Mutating a minibinder against a bacterial PemK/MazF toxin

A tryptophan stood out on a hydrophobic helix of the target, a bacterial PemK/MazF family toxin from a type II toxin-antitoxin system. Facing it was a helical minibinder of 94 residues. All structures here were computed, and every verdict on binding came from a prediction about the interface, not a measurement.

Target sequence: MPIPKRGEIWLADLGFAAKTRPVLILNTPFSDSDYALYTVVPHTTSTRNSAFMVTLSVTGLKPGSFNIQGLTAVSPTVFIRKLGKLQPNQMELIEISVKKMAWVPVIFCVIRNSI

Starting binder: DLLAGPEAYIRFRAEVQRVIEDPGDRRRFFRILALLAERLTEREKRELVRALRAARGRGDPEQRRVAARLFRRAGIPREDARFVLRKSEEMANQ

Predicted complex (target, then binder):
Amino acid sequence: MPIPKRGEIWLADLGFAAKTRPVLILNTPFSDSDYALYTVVPHTTSTRNSAFMVTLSVTGLKPGSFNIQGLTAVSPTVFIRKLGKLQPNQMELIEISVKKMAWVPVIFCVIRNSI
Amino acid sequence: DLLAGPEAYIRFRAEVQRVIEDPGDRRRFFRILALLAERLTEREKRELVRALRAARGRGDPEQRRVAARLFRRAGIPREDARFVLRKSEEMANQ
């Protein structure tokens, strides 16, 4: 099975039931270890007007958005098949939204220390 | 640098799910933090972090006022700001 790469879209089993959906590969693990985790962004057809819902037109996907707030780490065992790959300009839009969301844990750590 | 990577966000979300059992409270908590992340400029986010650090403990009351203004700037009512601070303390104590 090919190794999932950054910018690729894969069908993945993210739940206990048939919660199978497209995911965008955001980061690959540093090593080839079997226990390494992939950072992924789920795709949804339930789009909201938000800086953290990135709407993209991708060949082979239903109209929808990448839910940046839903980014998560998964074992490589969840990946079923490759569906496609984002263009570089599409990936850039994802990265902008990820950078905005990256402030959440920083703000939280500071809030904890202020109390 | 003040920016955290996607891995830090994932660890943070897992901690929220572990500590905040009520799904409604989890949604409210994330919505408020997302408003801060979305609505504040990069400069304002740095100012907020600086003000909260300076307000630590019995710190500078002026810096507490700066933090309160930035919460309002992001459209966060006073009750929601208090909610976020309380839940953040609960997570720090496990």
């Amino acid at each position: 099975m090919p190794i999932p790469k950054r910018g690729e879209i894969w069908l993945a089993d993210l739940g206990f039931a048939a919660k199978t959906r497209p995911v965008l590969i955001l980061n690959t693990p540093f090593s080839d270890s079997d226990y390494a985790l992939y950072t992924v962004v789920p795709h949804t057809t339930s789009t909201r007007n938000s800086a953290f819902m990135v709407t993209l037109s991708v060949t082979g996907l239903k109209p929808g958005s990448f839910n940046i707030q839903g980014l998560t780490a998964v074992s490589p065992t969840v990946f079923i098949r490759k569906l496609g790959k984002l263009q570089p300009n599409q990936m850039e839009l994802i990265e902008i939204s990820v950078k905005k969301m990256a402030w959440v844990p920083v703000i939280f750590c500071v809030i904890r220390n202020s109390i | 640098d003040l920016l955290a990577g996607p891995e830090a966000y994932i660890r943070f979300r897992a901690e929220v799910q572990r500590v905040i059992e009520d799904p409604g409270d989890r949604r409210r908590f994330f919505r408020i933090l997302a408003l801060l992340a979305e609505r504040l400029t990069e400069r304002e986010k740095r100012e907020l972090v600086r003000a909260l650090r300076a307000a630590r403990g019995r710190g500078d009351p002026e810096q507490r006022r700066v933090a309160a203004r930035l919460f309002r700037r992001a459209g966060i009512p006073r009750e929601d700001a208090r909610f976020v601070l309380r839940k953040s303390e609960e997570m720090a104590n496990q």

Each mutant was built on the best design so far, the incumbent, and compared with it. Mutations always refer to the binder.

1. F12->V and S88->D came together. F12, in helix 1, had rested on the target's V104, P105 and F108, and S88, in helix 5, on its I111. With both in the binder, predicted affinity fell sharply, and no reliable pose emerged. A smaller side chain or a charge beside this hydrophobic surface could each have been responsible.

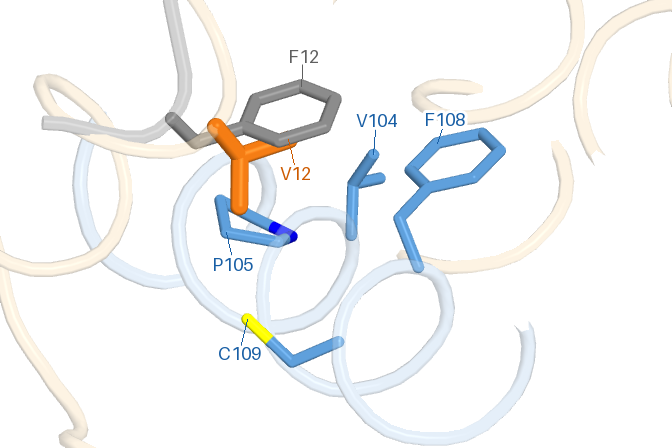
F12->V near target V104, P105 and F108, with the old side chain gray, the new one orange and target residues blue. In every panel, a dashed line is a polar contact in that particular model; the discussion ignores those that don't recur across predictions.

2. Y9->E replaced a helix 1 tyrosine that hydrogen-bonded to the backbone of target Q69 and lay against L71, M101, V104 and P105. Against the incumbent, this mutant's predicted affinity was far lower. The model could not place it with confidence, probably because a short, charged side chain made a poor substitute for a ring among nonpolar residues.

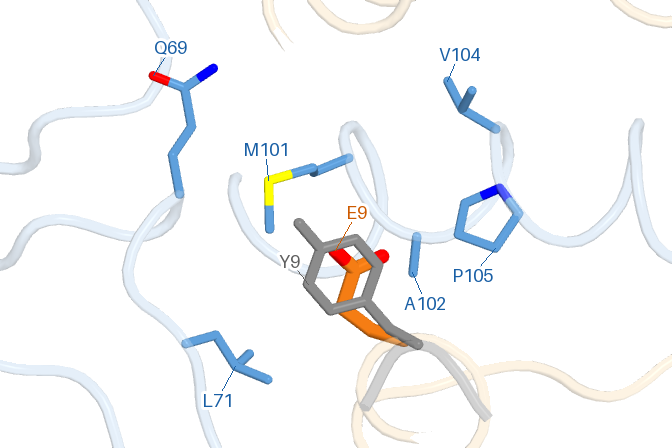
Y9->E with target Q69, L71, M101, V104 and P105.

3. E42->R reversed the charge of a helix 3 residue that grazed the target's tryptophan, W103. Per the model, binding moved neither up nor down, and the incumbent stayed. The arginine found no lasting partner, suggesting that this position lay at the rim.

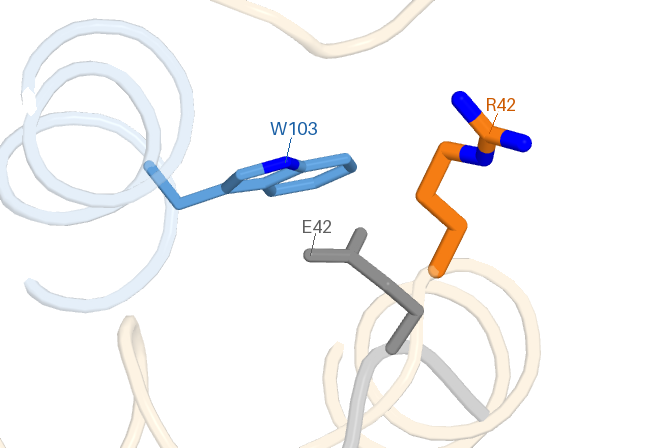
E42->R beside target W103.

4. Y9->H was paired with E15->Y, also in helix 1. Y9 had occupied its patch between target Q69 and P105, while E15 only brushed target F108 and R112. What the pair produced was much weaker predicted binding, with no dependable pose. The smaller, more polar histidine may have filled the patch poorly, although E15->Y could have contributed.

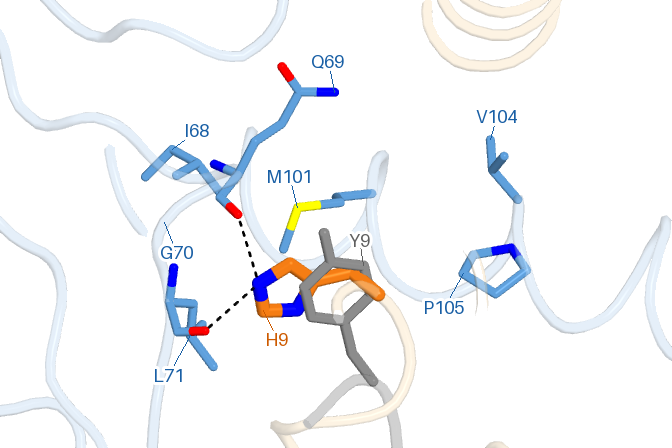
Y9->H among target Q69, L71, M101, V104 and P105.

5. A34->P altered a helix 2 contact with target F52, and K45->D a helix 3 contact with target W103. My read of the prediction was a large loss in affinity. No convincing complex formed. Proline can disrupt a helix, and aspartate lacks lysine's long stem for lying along a ring, so either was a plausible cause.

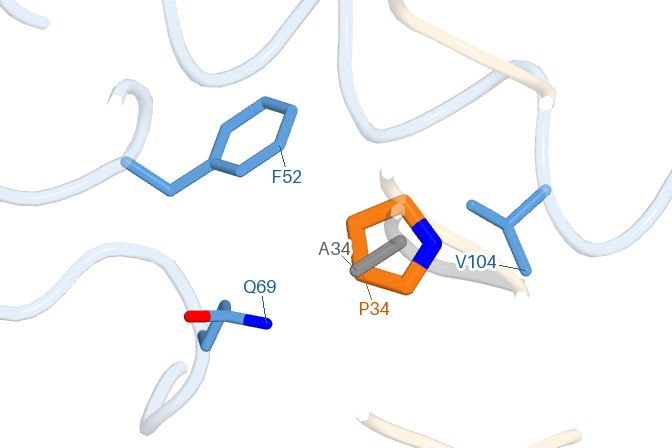
A34->P near target F52, Q69 and V104.

6. F12->Y added a hydroxyl to the ring resting on target V104, P105 and F108. When it went into the binder, predicted affinity rose, and this mutant became the incumbent. Tyrosine kept the same partners, while binder A4 and A8 met target P105 and binder V16 met F108. Binder L85 and A92 lost their contacts. Helix 1 may have settled more closely, though the hydroxyl's role was unclear.

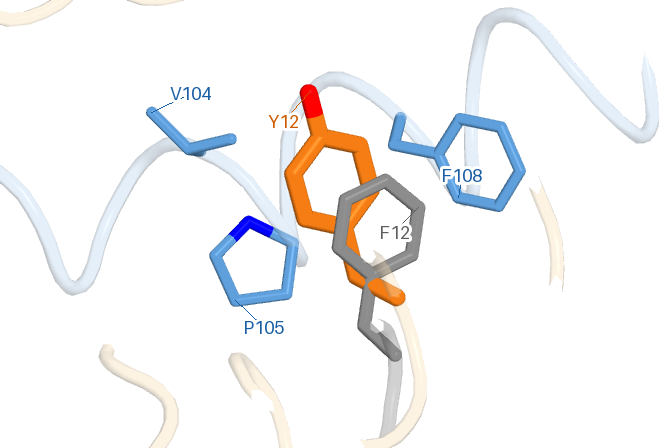
F12->Y against target V104, P105 and F108.

7. P6->A and E7->R in helix 1 came with P77->S in a loop. P6 had touched target L26 and T39, E7 had skimmed T39, and P77 had no regular partner. This mutant's predicted affinity was far higher than the incumbent's, and all three mutations were carried forward. A6 met target L71, R7 lightly touched target F30 and T39, and binder L2 gained E95, V98 and K99. Removing proline may have let the start of the helix reseat, but no mutation was tested alone.

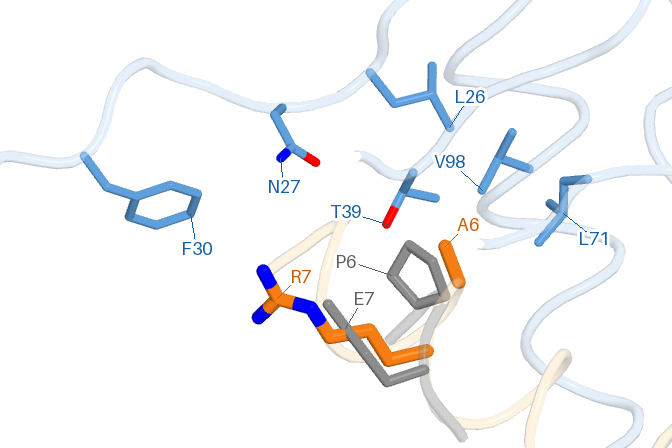
P6->A and E7->R near target L26, F30, T39 and L71.

8. Y9->F, L36->W and V49->W touched helices 1, 2 and 3. On the target, Y9 had covered Q69, L71, M101, V104 and P105, L36 had met I107, and V49 had met W103 and V110. Per the model, binding moved steeply downward. F9 lost V104 and P105, W36 added I111, and W49 lost W103. The bulky tryptophans may have shifted the binder, or the missing hydroxyl may have mattered.

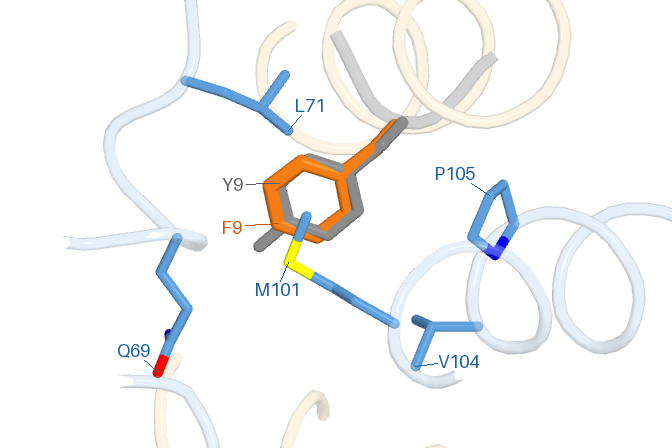
Y9->F with target Q69, L71, M101, V104 and P105.

9. L2->M and I10->L in helix 1 joined L52->Y in helix 3. L2 had contacted target E95, V98 and K99, I10 had contacted L71, T72 and A73, and L52 had contacted V110 and I111. What these produced was essentially unaltered predicted binding, so none was kept. M2 retained its partners, L10 lost A73, and Y52 turned to target C109 and N113. The conservative helix 1 swaps probably preserved enough packing.

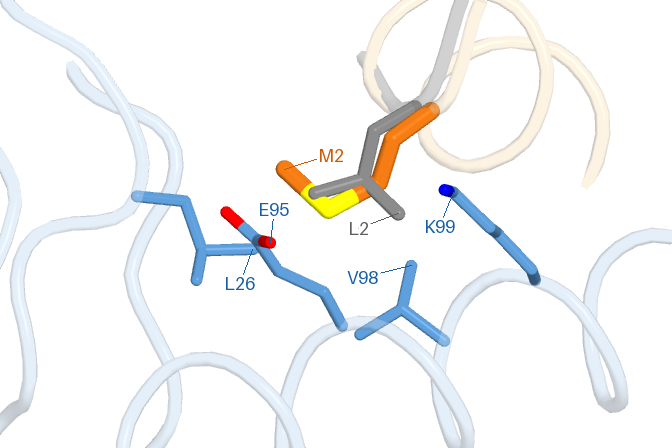
L2->M near target E95, V98 and K99.

10. F30->M changed a helix 2 residue with no consistent target contact, and A92->G trimmed a loop residue lying against target R112. My read of the model was a gain in affinity, and both entered the incumbent. M30 still had no partner, G92 only grazed R112, and binder L3 gained target T39. These contacts did not explain the improvement.

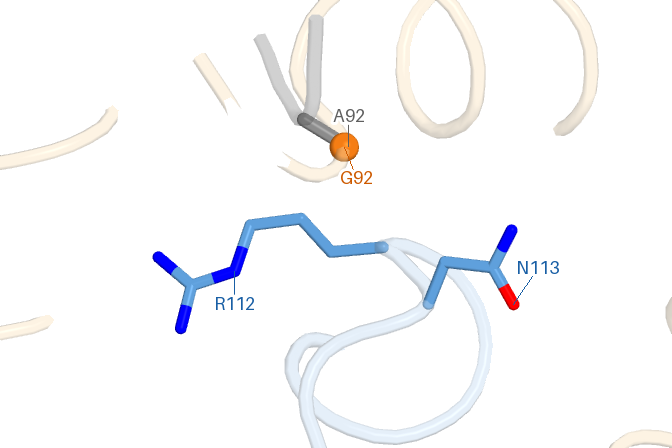
A92->G beside target R112 and N113.

11. L2->W, Y9->Q and I10->W all lay in helix 1. L2 had touched target E95, V98 and K99, Y9 had touched Q69, M101, V104 and P105, and I10 had touched L71 and T72. With these in the binder, predicted affinity dropped heavily. W2 shifted toward target L26, N27 and T39. Q9 hydrogen-bonded to the M101 backbone and W10 to T72, but they lost V104 and L71, respectively. The new bonds apparently could not make up for the disturbed packing.

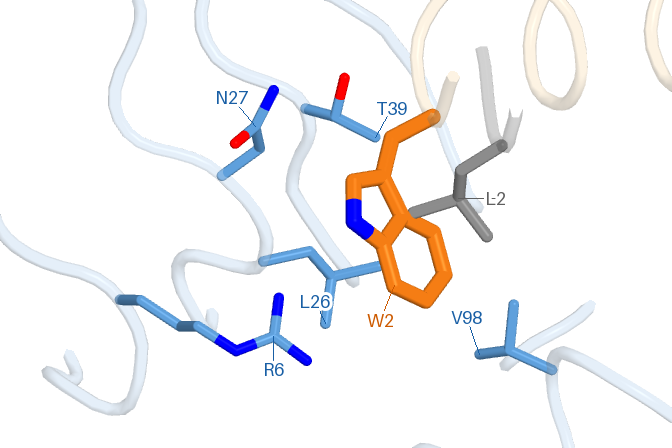
L2->W near target L26, N27, T39 and V98, with the old binder laid onto the new pose.

12. R13->F replaced the helix 1 arginine that hydrogen-bonded to the backbone of target Q69 and L71. The mutant's predicted affinity was far below the incumbent's, and its pose was uncertain. Phenylalanine's side chain cannot donate hydrogen bonds, which likely left those backbone groups without their partner.

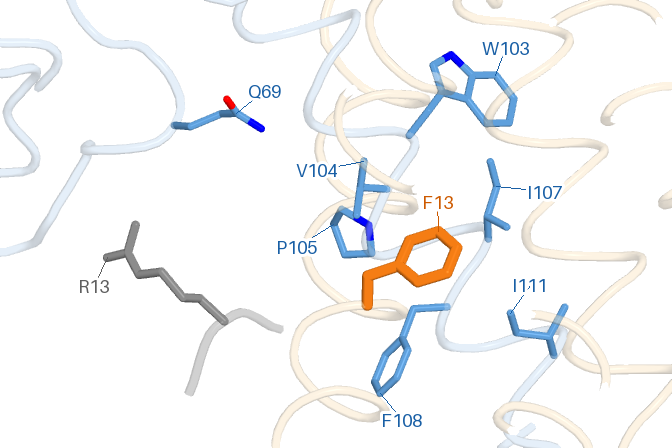
R13->F near target Q69, V104 and F108, with the mutant laid onto the earlier design's pose.

13. R13->S, R56->H and S88->E were combined. R13 had bonded to the target backbone at Q69 and L71, the loop residue R56 had done so at N113, and S88 had touched I111. Per the model, binding moved a long way downward. S13 lost hold of the target, H56 shifted to I111 and I115, and E88 met F108 and formed a salt bridge with R112. Serine was probably too short for arginine's job, though the other mutations clouded the attribution.

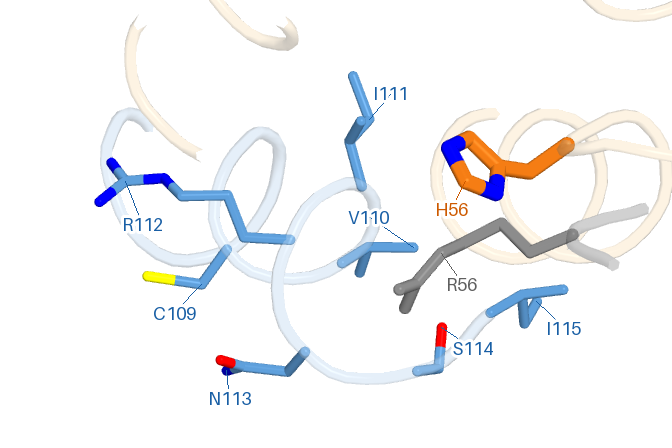
R56->H near target I111, N113 and I115.

14. E38->R reversed a helix 2 charge lying against target A51 and F52. What it produced was about the same predicted binding, leaving the incumbent in place. R38 kept both contacts and added a hydrogen bond to the A51 backbone. Such a bond may gain little where water competes for it.

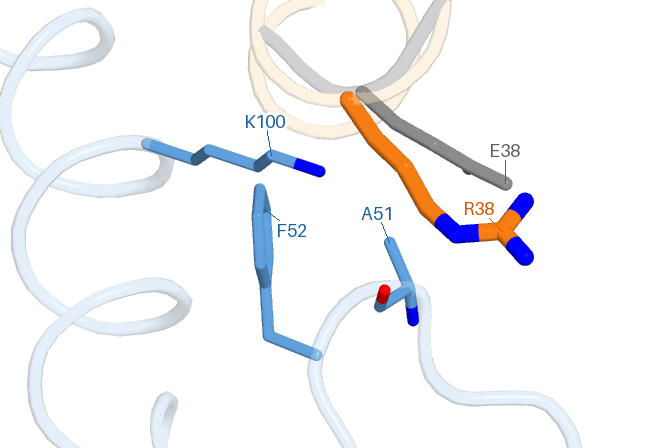
E38->R with target A51, F52 and K100.

15. R13->A and E15->A came with A37->D in helix 2. R13 had held its backbone bonds, E15 had touched target F108 and formed a salt bridge with R112, and A37 had skimmed target F52, K100, W103 and V104. My read of the prediction was a severe loss in affinity. No trustworthy pose remained. Losing the polar links and placing a charge near hydrophobic residues could both have hurt.

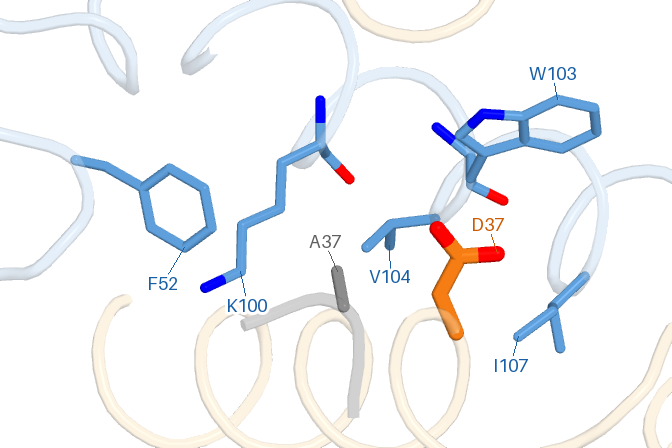
A37->D among target F52, K100, W103 and V104.

16. Y9->F was paired with R53->I in helix 3. Y9 had lain against target Q69, M101, V104 and P105, and R53 against V110. When both went into the binder, predicted affinity fell sharply, and the model settled on no clear pose. A second setback involving F9 suggested that the hydroxyl mattered, but neither mutant isolated it.

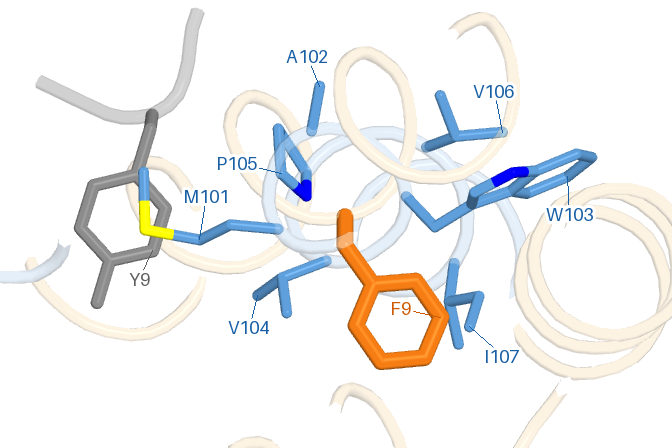
Y9->F near target M101, V104 and P105, with the mutant laid onto the earlier design's pose.

17. E38->P and L52->H replaced residues touching target A51 and F52, and target V110 and I111, respectively. Predicted affinity was similar to the incumbent's, and neither was kept. P38 retained its partners, while H52 moved to target C109. Binder L40 and L48 met target W103 as E42 and R46 left it, so the changes may have balanced out.

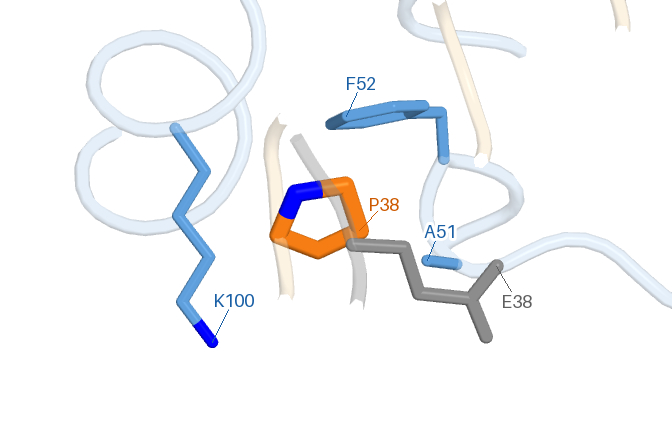
E38->P with target A51, F52 and K100.

The best design was mutant 10, carrying P6->A, E7->R, F12->Y, F30->M, P77->S and A92->G. Its modelled interface was confident, and its predicted binding far exceeded that of the starting binder.

Final binder: DLLAGARAYIRYRAEVQRVIEDPGDRRRFMRILALLAERLTEREKRELVRALRAARGRGDPEQRRVAARLFRRAGISREDARFVLRKSEEMGNQ

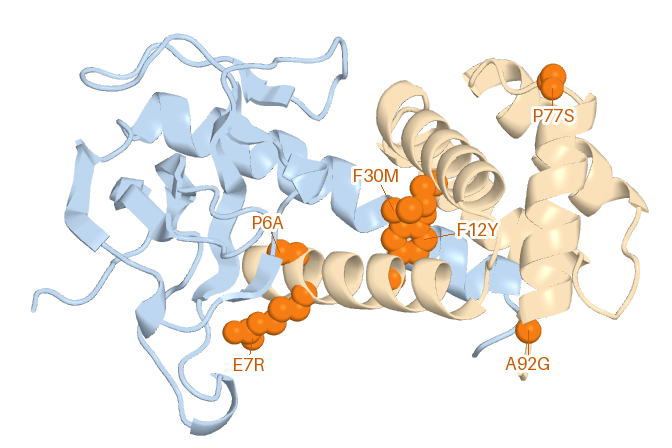
The final complex, with the target pale blue, the binder pale orange and side chains that differ from the start as orange spheres.

The predictions favored a binder that covered the target's hydrophobic helix from M101 to I111 and bonded to the backbone at Q69 and L71. Helix 1 held the clearest requirements: tyrosine at position 9, an aromatic ring at 12, with tyrosine preferred to phenylalanine, and arginine's long hydrogen-bonding side chain at 13. Every mutant that replaced Y9 or R13 fared far worse in the model, although only Y9->E and R13->F were tested alone.

The predictions also favored A6 with R7 and S77, and M30 with G92, each as a group. In the final model, binder R7 and E15 formed salt bridges with target D34 and R112, while binder L33, L36 and V49 supplied nonpolar packing. Binder positions 38, 42 and 52 tolerated quite different side chains. The model argued against acidic residues beside the hydrophobic surface, several tryptophans introduced at once, and giving up established packing for a new hydrogen bond.